# Mutational analysis of a minibinder against a HicA family toxin

The target was the type II toxin-antitoxin system HicA family toxin from Spirochaetes bacterium GWB1_66_5.

Target sequence: MSPISRDAIESSLRKKGFRQDDRDHRFYYFFYQNRRSSIRTKISTGTHYKDYSDKLLKSMKTQLHMPSTKDLKDFLICTKSEEEYINILQNDGIIT

Starting binder sequence: QLLYVDASKLSEENMNEILQLLDSSEYGDQYHEALVAAYEAGDYTTANRIIQMAAATYLAFPEARQDLKVLIAIVRDDDDDGDDDDLNQ

In silico complex, binder last:
């Protein structure tokens, strides 16, 4: 099973409604209805941290309120849409 | 101690995974620079203490529970990090 590169993660997050925080560039926040939500993930920035292992993705999926690592991977490789993510968040009561 | 760890016996790959977890963790990032410095200096006594402090910090915050499970899984070099999505029974 192949790890997902940090660059691919950041690119996918930007395409899916996340924006890098202006005050702390390590954080990506989900924006919904033009407002920053409380949903965020912190991206490792060290030069040695090029890829995310499955273990690290399990931490990220919890930060993003994904029900599984598979759902997170589908989101990051673009087989799960931003609209599907919004539905997950709404169904779990994370956003309205 | 919360977590039994011997940094001198961790593979470089698993140590880098711990470092990456700390760097990408809201509650663990305060330990990242200190662990890098201790490990690069070969000060494994200090490295062990820092990893144990990170584990204790994760334990103190319910929202960091998954980070604690991941840290433990890396230290033990096993696939079971306590995430039920891989163990759906």
């Amino acid at each position: 099973m192949s790890p997902i590169s940090r660059d691919a993660i950041e690119s996918s997050l930007r395409k899916k409604g996340f924006r890098q925080d202006d005050r702390d560039h390590r954080f990506y926040y989900f924006f919904y209805q033009n407002r920053r939500s409380s949903i965020r993930t912190k991206i490792s920035t060290g030069t040695h941290y090029k890829d995310y292992s499955d273990k690290l993705l399990k931490s990220m999926k919890t930060q993003l309120h994904m029900p599984s690592t598979k759902d997170l991977k589908d989101f990051l490789i673009c087989t799960k849409s931003e609209e599907e993510y919004i539905n997950i968040l709404q169904n779990d009561g994370i956003i309205t | 101690q919360l977590l039994y760890v011997d940094a001198s016996k961790l593979s470089e790959e698993n140590m880098n995974e711990i470092l990456q977890l700390l760097d990408s963790s809201e509650y663990g990032d305060q330990y990242h620079e200190a662990l890098v410095a201790a490990y690069e200096a070969g000060d494994y006594t200090t490295a062990n203490r820092i990893i144990q402090m990170a584990a204790a910090t994760y334990l103190a915050f319910p929202e960091a529970r998954q980070d604690l499970k991941v840290l433990i899984a890396i230290v033990r070099d096993d696939d079971d990090d306590g995430d039920d999505d891989d163990l759906n029974q």

All structures and changes in binding described here were computed from modelled complexes, and none was measured.

## Helices 1 and 4 and the flanking loops

The first step combined L21V and D67L, and predicted affinity decreased sharply. The binder's Leu21, in helix 1, had rested against target Leu56, while its Asp67, in helix 4, had hydrogen-bonded to target Ser59. Valine has a shorter reach and leucine cannot form that bond, but the variant could not be placed reliably, so neither explanation was confirmed.

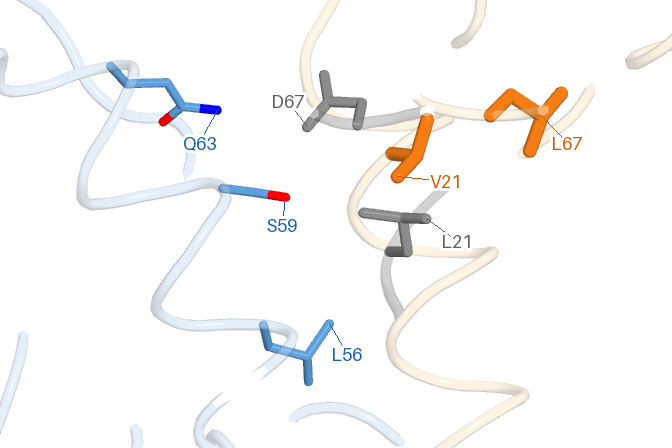
L21V and D67L near target Leu56, Ser59 and Gln63, with old side chains in gray, new ones in orange and target residues in blue. Throughout, dashed lines are the polar contacts of just the one model drawn; the text follows the consensus of the predictions, so the two can differ.

N16Y in helix 1 and D84W in the C-terminal loop were favored by the calculation, and the variant became the parent sequence. Asn16 had only grazed target Tyr49, whereas the larger tyrosine lay against target His48. Neither residue at position 84 made a persistent contact, and the loop lost its salt bridges to target Lys58 and Lys61. The new aromatic contact was a plausible, though not isolated, source of the gain.

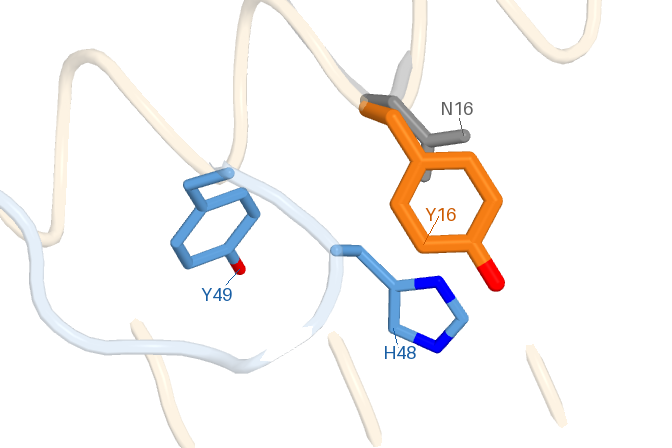
N16Y beside target His48 and Tyr49.

With L21K and the loop mutation E26L, the binder was predicted to bind far more weakly. No dependable complex emerged. Lysine brought charge to the nonpolar contact with target Leu56, and leucine removed the carboxylate that had paired with target Arg40 beside Phe27; either could have been costly.

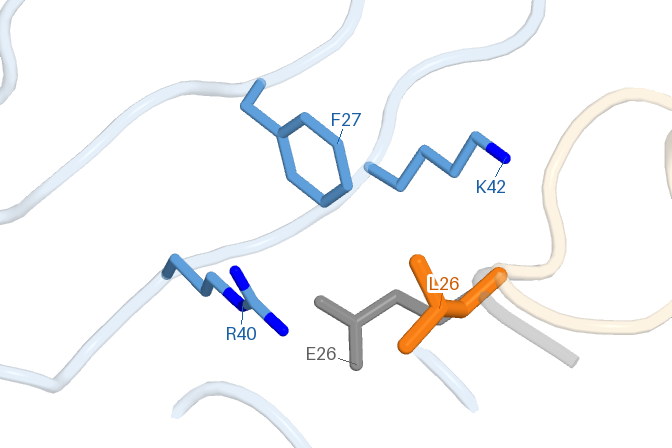
E26L with target Phe27, Arg40 and Lys42.

L19W and D23V, both in helix 1, were strongly disfavored by the calculation. The binding mode again became uncertain. In the parent sequence both positions touched target Tyr49, and Asp23 also hydrogen-bonded to the backbone of target Thr45 and Gly46. Valine could not supply those bonds, and tryptophan may have been too bulky.

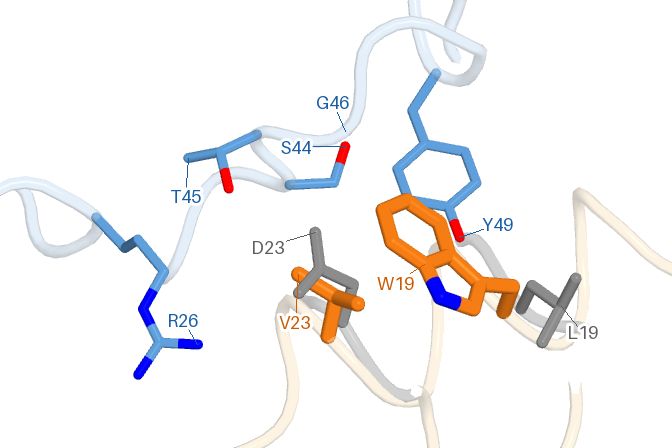
D23V and L19W, superimposed on the earlier design's pose, near target Ser44, Thr45, Gly46 and Tyr49.

## The end of helix 1 and its neighbors

The next step, D23N with S24M, was predicted to strengthen binding and was carried forward. Ser24 had touched only target Ser44, but methionine extended to target Tyr52, Leu56, Ser59 and Met60, while its backbone bonded to target Gln63. Asn23 exchanged the earlier hydrogen bonds for ones to target Ser44 and, through its backbone, Lys42. Filling a largely hydrophobic site probably outweighed the accompanying loss of the salt bridge to target Arg40.

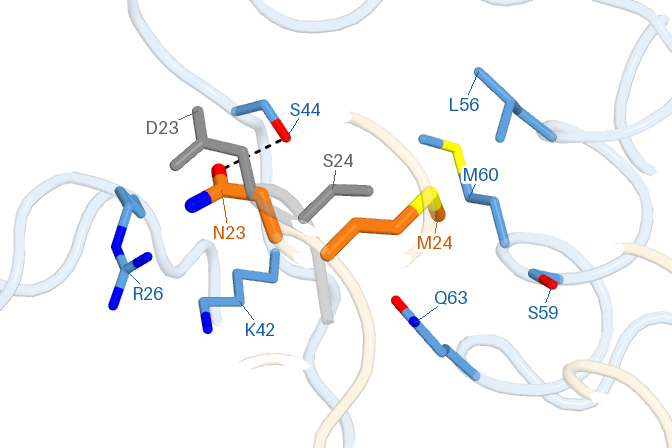
D23N and S24M among target Lys42, Ser44, Leu56, Ser59, Met60 and Gln63.

M24V, paired with H32W in helix 2, was computed to be unfavorable and was discarded. Tryptophan preserved the histidine's hydrogen bond and packing with target Tyr49. Valine, however, left the site that methionine had filled and lay against target Lys42 and Ser44, suggesting that position 24 needed length as well as hydrophobicity.

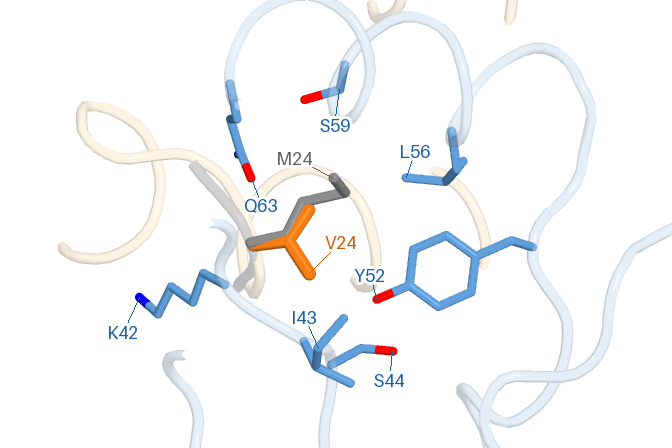
M24V with target Lys42, Ser44, Tyr52, Leu56 and Ser59.

## Contacts along the target helix

Predicted affinity decreased with D67N and V70T in helix 4. Asn67 kept the bond to target Ser59, and Thr70 retained valine's contact with target Lys55 while adding hydrogen bonds to that residue's backbone and to Ser59. The binder's Met24 meanwhile lost its contacts with target Ser59 and Gln63. The added polar bonds may not have repaid that disturbance or the cost of shedding water.

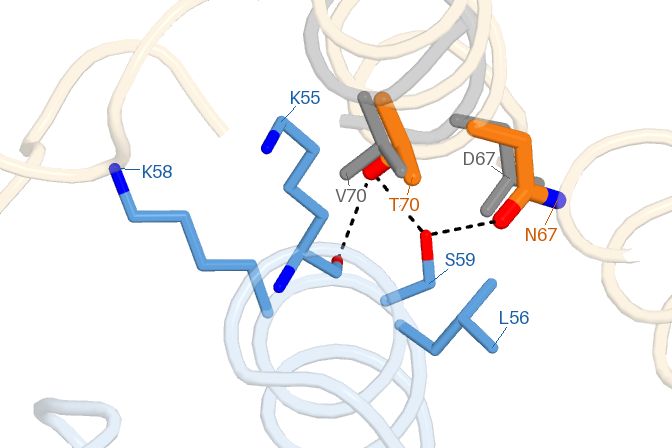
V70T and D67N facing target Lys55, Leu56, Lys58 and Ser59.

The single mutation E17R in helix 1 was predicted to weaken binding greatly. Glutamate had hydrogen-bonded to target Ser53 and leaned on target Leu56. Arginine did neither and placed a positive charge near target Lys55, so repulsion probably compounded the lost contacts.

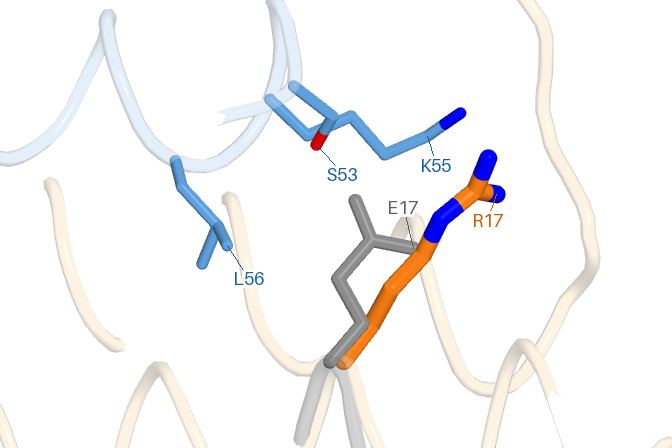
E17R near target Ser53, Lys55 and Leu56.

Q66N in helix 4 and D81K in the C-terminal loop left predicted affinity essentially unchanged, and the parent sequence was retained. Gln66 had lain against target Lys58 and Thr62; asparagine hydrogen-bonded to Thr62 and the Lys58 backbone. Lys81 gave up the aspartate's contact with Lys58, which the binder's Val70 and Trp84 now touched. These exchanges may have balanced out.

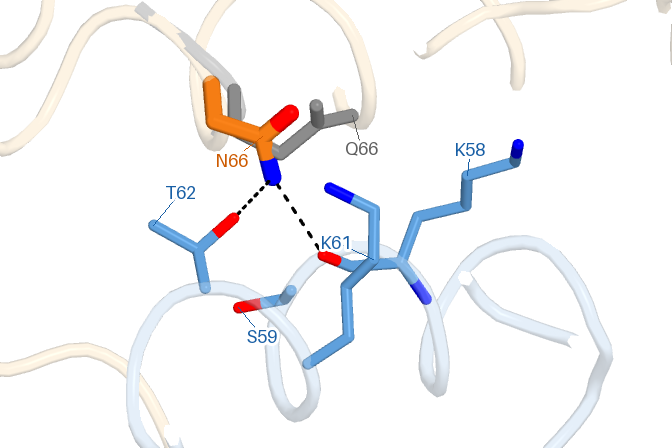
Q66N with target Lys58, Ser59, Lys61 and Thr62.

S25G, in the loop after helix 1, and V70A were computed to be highly unfavorable. Glycine, like serine, scarcely reached target Lys42 and Gln63, and alanine still touched target Lys55. Elsewhere, the binder's Asn23 lost its bond to Lys42, and its Gln66 left target Thr62. A more flexible loop or a smaller nonpolar contact could have loosened the fit, but the contacts did not readily explain so large an effect.

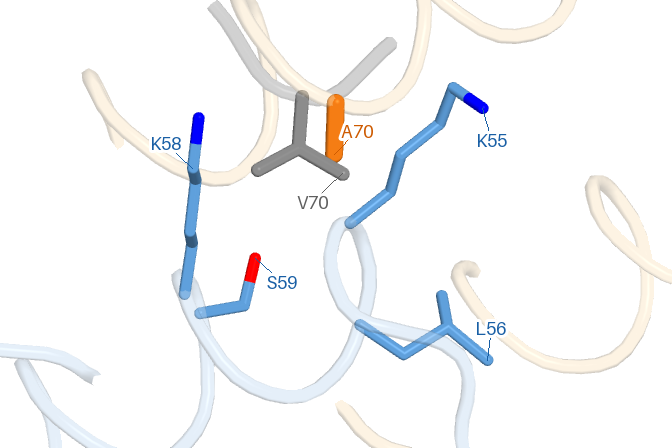
V70A opposite target Lys55, Leu56, Lys58 and Ser59.

S25M with A73E in helix 4 was computed to be roughly neutral and was not kept. The Met25 backbone bonded to target Lys42, and Glu73 maintained alanine's contact with target Lys55 while forming a salt bridge to Lys58. Such ion pairs often yield little when exposed to water, which may have applied here.

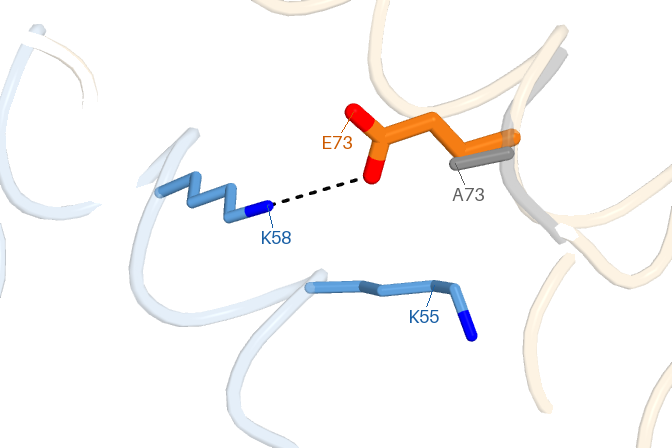
A73E beside target Lys55 and Lys58.

## Helix 1 and the acidic tail

Predicted affinity increased with N23D, which restored the starting residue and gave a new parent sequence. Aspartate kept the bonds to target Lys42 and Ser44, lost contact with target Tyr49 and gained a salt bridge to target Arg26. Because the two side chains are similar in shape, charge was the likely advantage. This also pointed to Met24 as the source of the earlier joint gain.

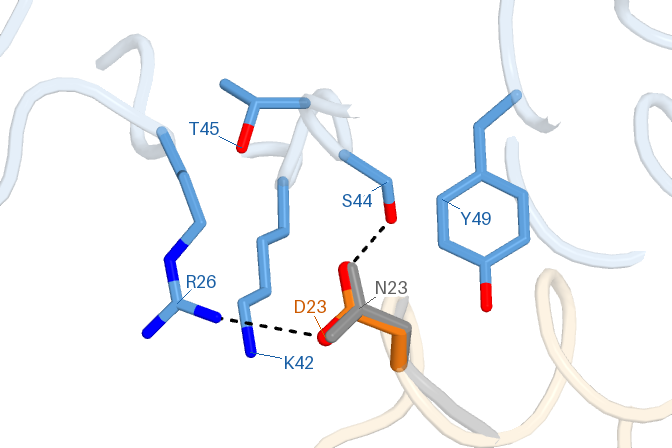
N23D among target Arg26, Lys42, Ser44, Thr45 and Tyr49.

L19M made no appreciable difference to predicted binding, and leucine stayed. Both side chains rested on target Tyr49, consistent with a contact that accepted either medium-sized nonpolar residue.

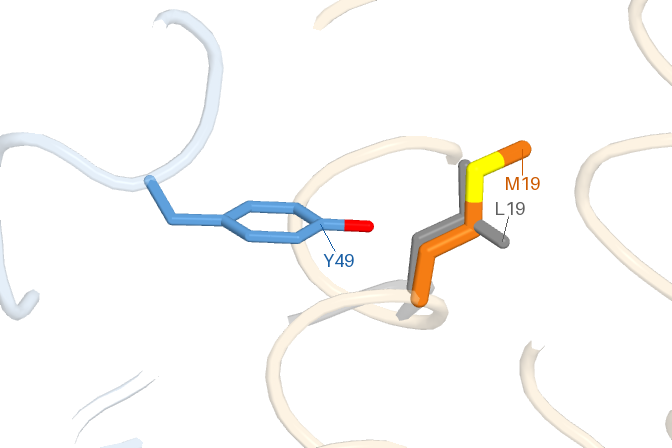
L19M against target Tyr49.

With E13K in helix 1 and D78E in the C-terminal loop, the binder was predicted to bind more tightly, and both mutations were adopted. Position 13 had no lasting target contact before or after, and Glu78 kept the same backbone hydrogen bond to target Lys55. The binder's Asp85 gained a contact with target Lys61, but the contacts offered no clear explanation for the gain.

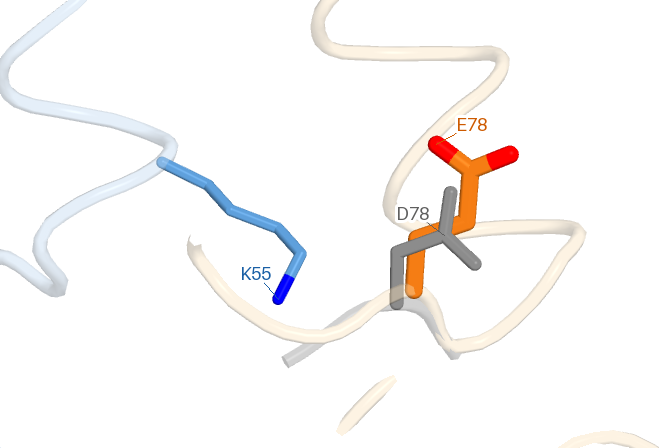
D78E next to target Lys55.

Y16N together with R49I in helix 3 was predicted to weaken binding markedly. Asn16 lost the tyrosine's contact with target His48 and merely brushed target Tyr49, while the binder's Glu17 left target Leu56 and its Asp23 lost the bond to target Ser44. The result supported a role for Tyr16, although binder position 49, which made no stable target contact, could have acted through the fold.

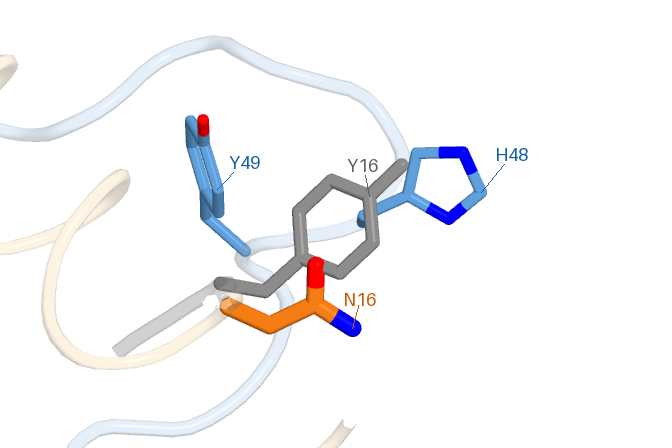
Y16N near target His48 and Tyr49.

Y16F with L21A was heavily disfavored by the calculation. Phenylalanine hardly reached target His48, and alanine nearly lost contact with target Leu56. The binder's Met24 also left target Met60, and its Asp23 lost the salt bridge to target Arg26. Weaker packing at the mutated positions may have shifted helix 1, but their contributions could not be separated.

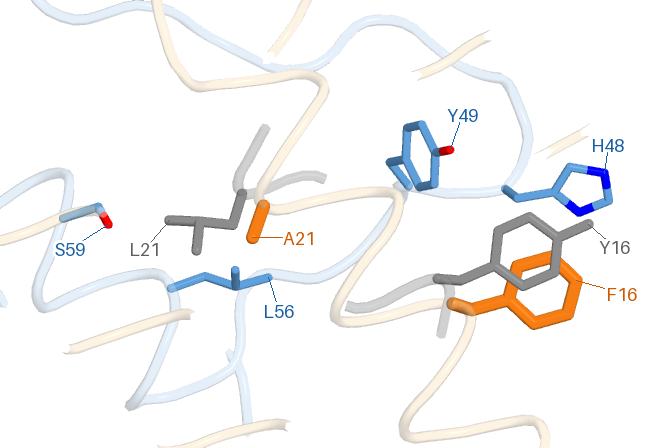
Y16F and L21A with target His48, Tyr49, Leu56 and Ser59.

## What the predictions favored

The best design overall carried E13K, N16Y, S24M, D78E and D84W. It had a confidently modelled interface and was predicted to bind far more tightly than the starting binder.

Final binder sequence: QLLYVDASKLSEKNMYEILQLLDMSEYGDQYHEALVAAYEAGDYTTANRIIQMAAATYLAFPEARQDLKVLIAIVRDEDDDGDWDDLNQ

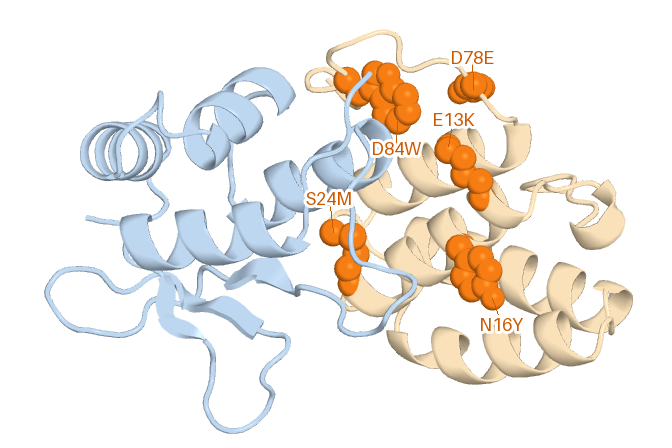
The final complex, with the target in pale blue, the binder in pale orange and side chains that differ from the start as orange spheres.

The predictions favored a binder whose first helix combined nonpolar packing with well-placed acids. They preferred a long hydrophobic side chain at position 24, reaching target Tyr52, Leu56 and Met60, together with leucine at 21 against Leu56 and tyrosine at 16 against His48, although this evidence came from paired mutations. Single mutations supported aspartate at 23 near target Arg26 and glutamate over arginine at 17 near target Ser53 and Lys55. Position 19 accepted leucine or methionine against target Tyr49.

On helix 4, the calculation favored keeping Asp67 bonded to target Ser59 and Val70 against target Lys55, while variants with extra polar contacts along this helix brought no predicted gain. The changes to avoid were a positive charge at position 17 and, less certainly, smaller side chains at 16, 21, 24 or 70, a charge at 21 and a nonpolar residue at 23.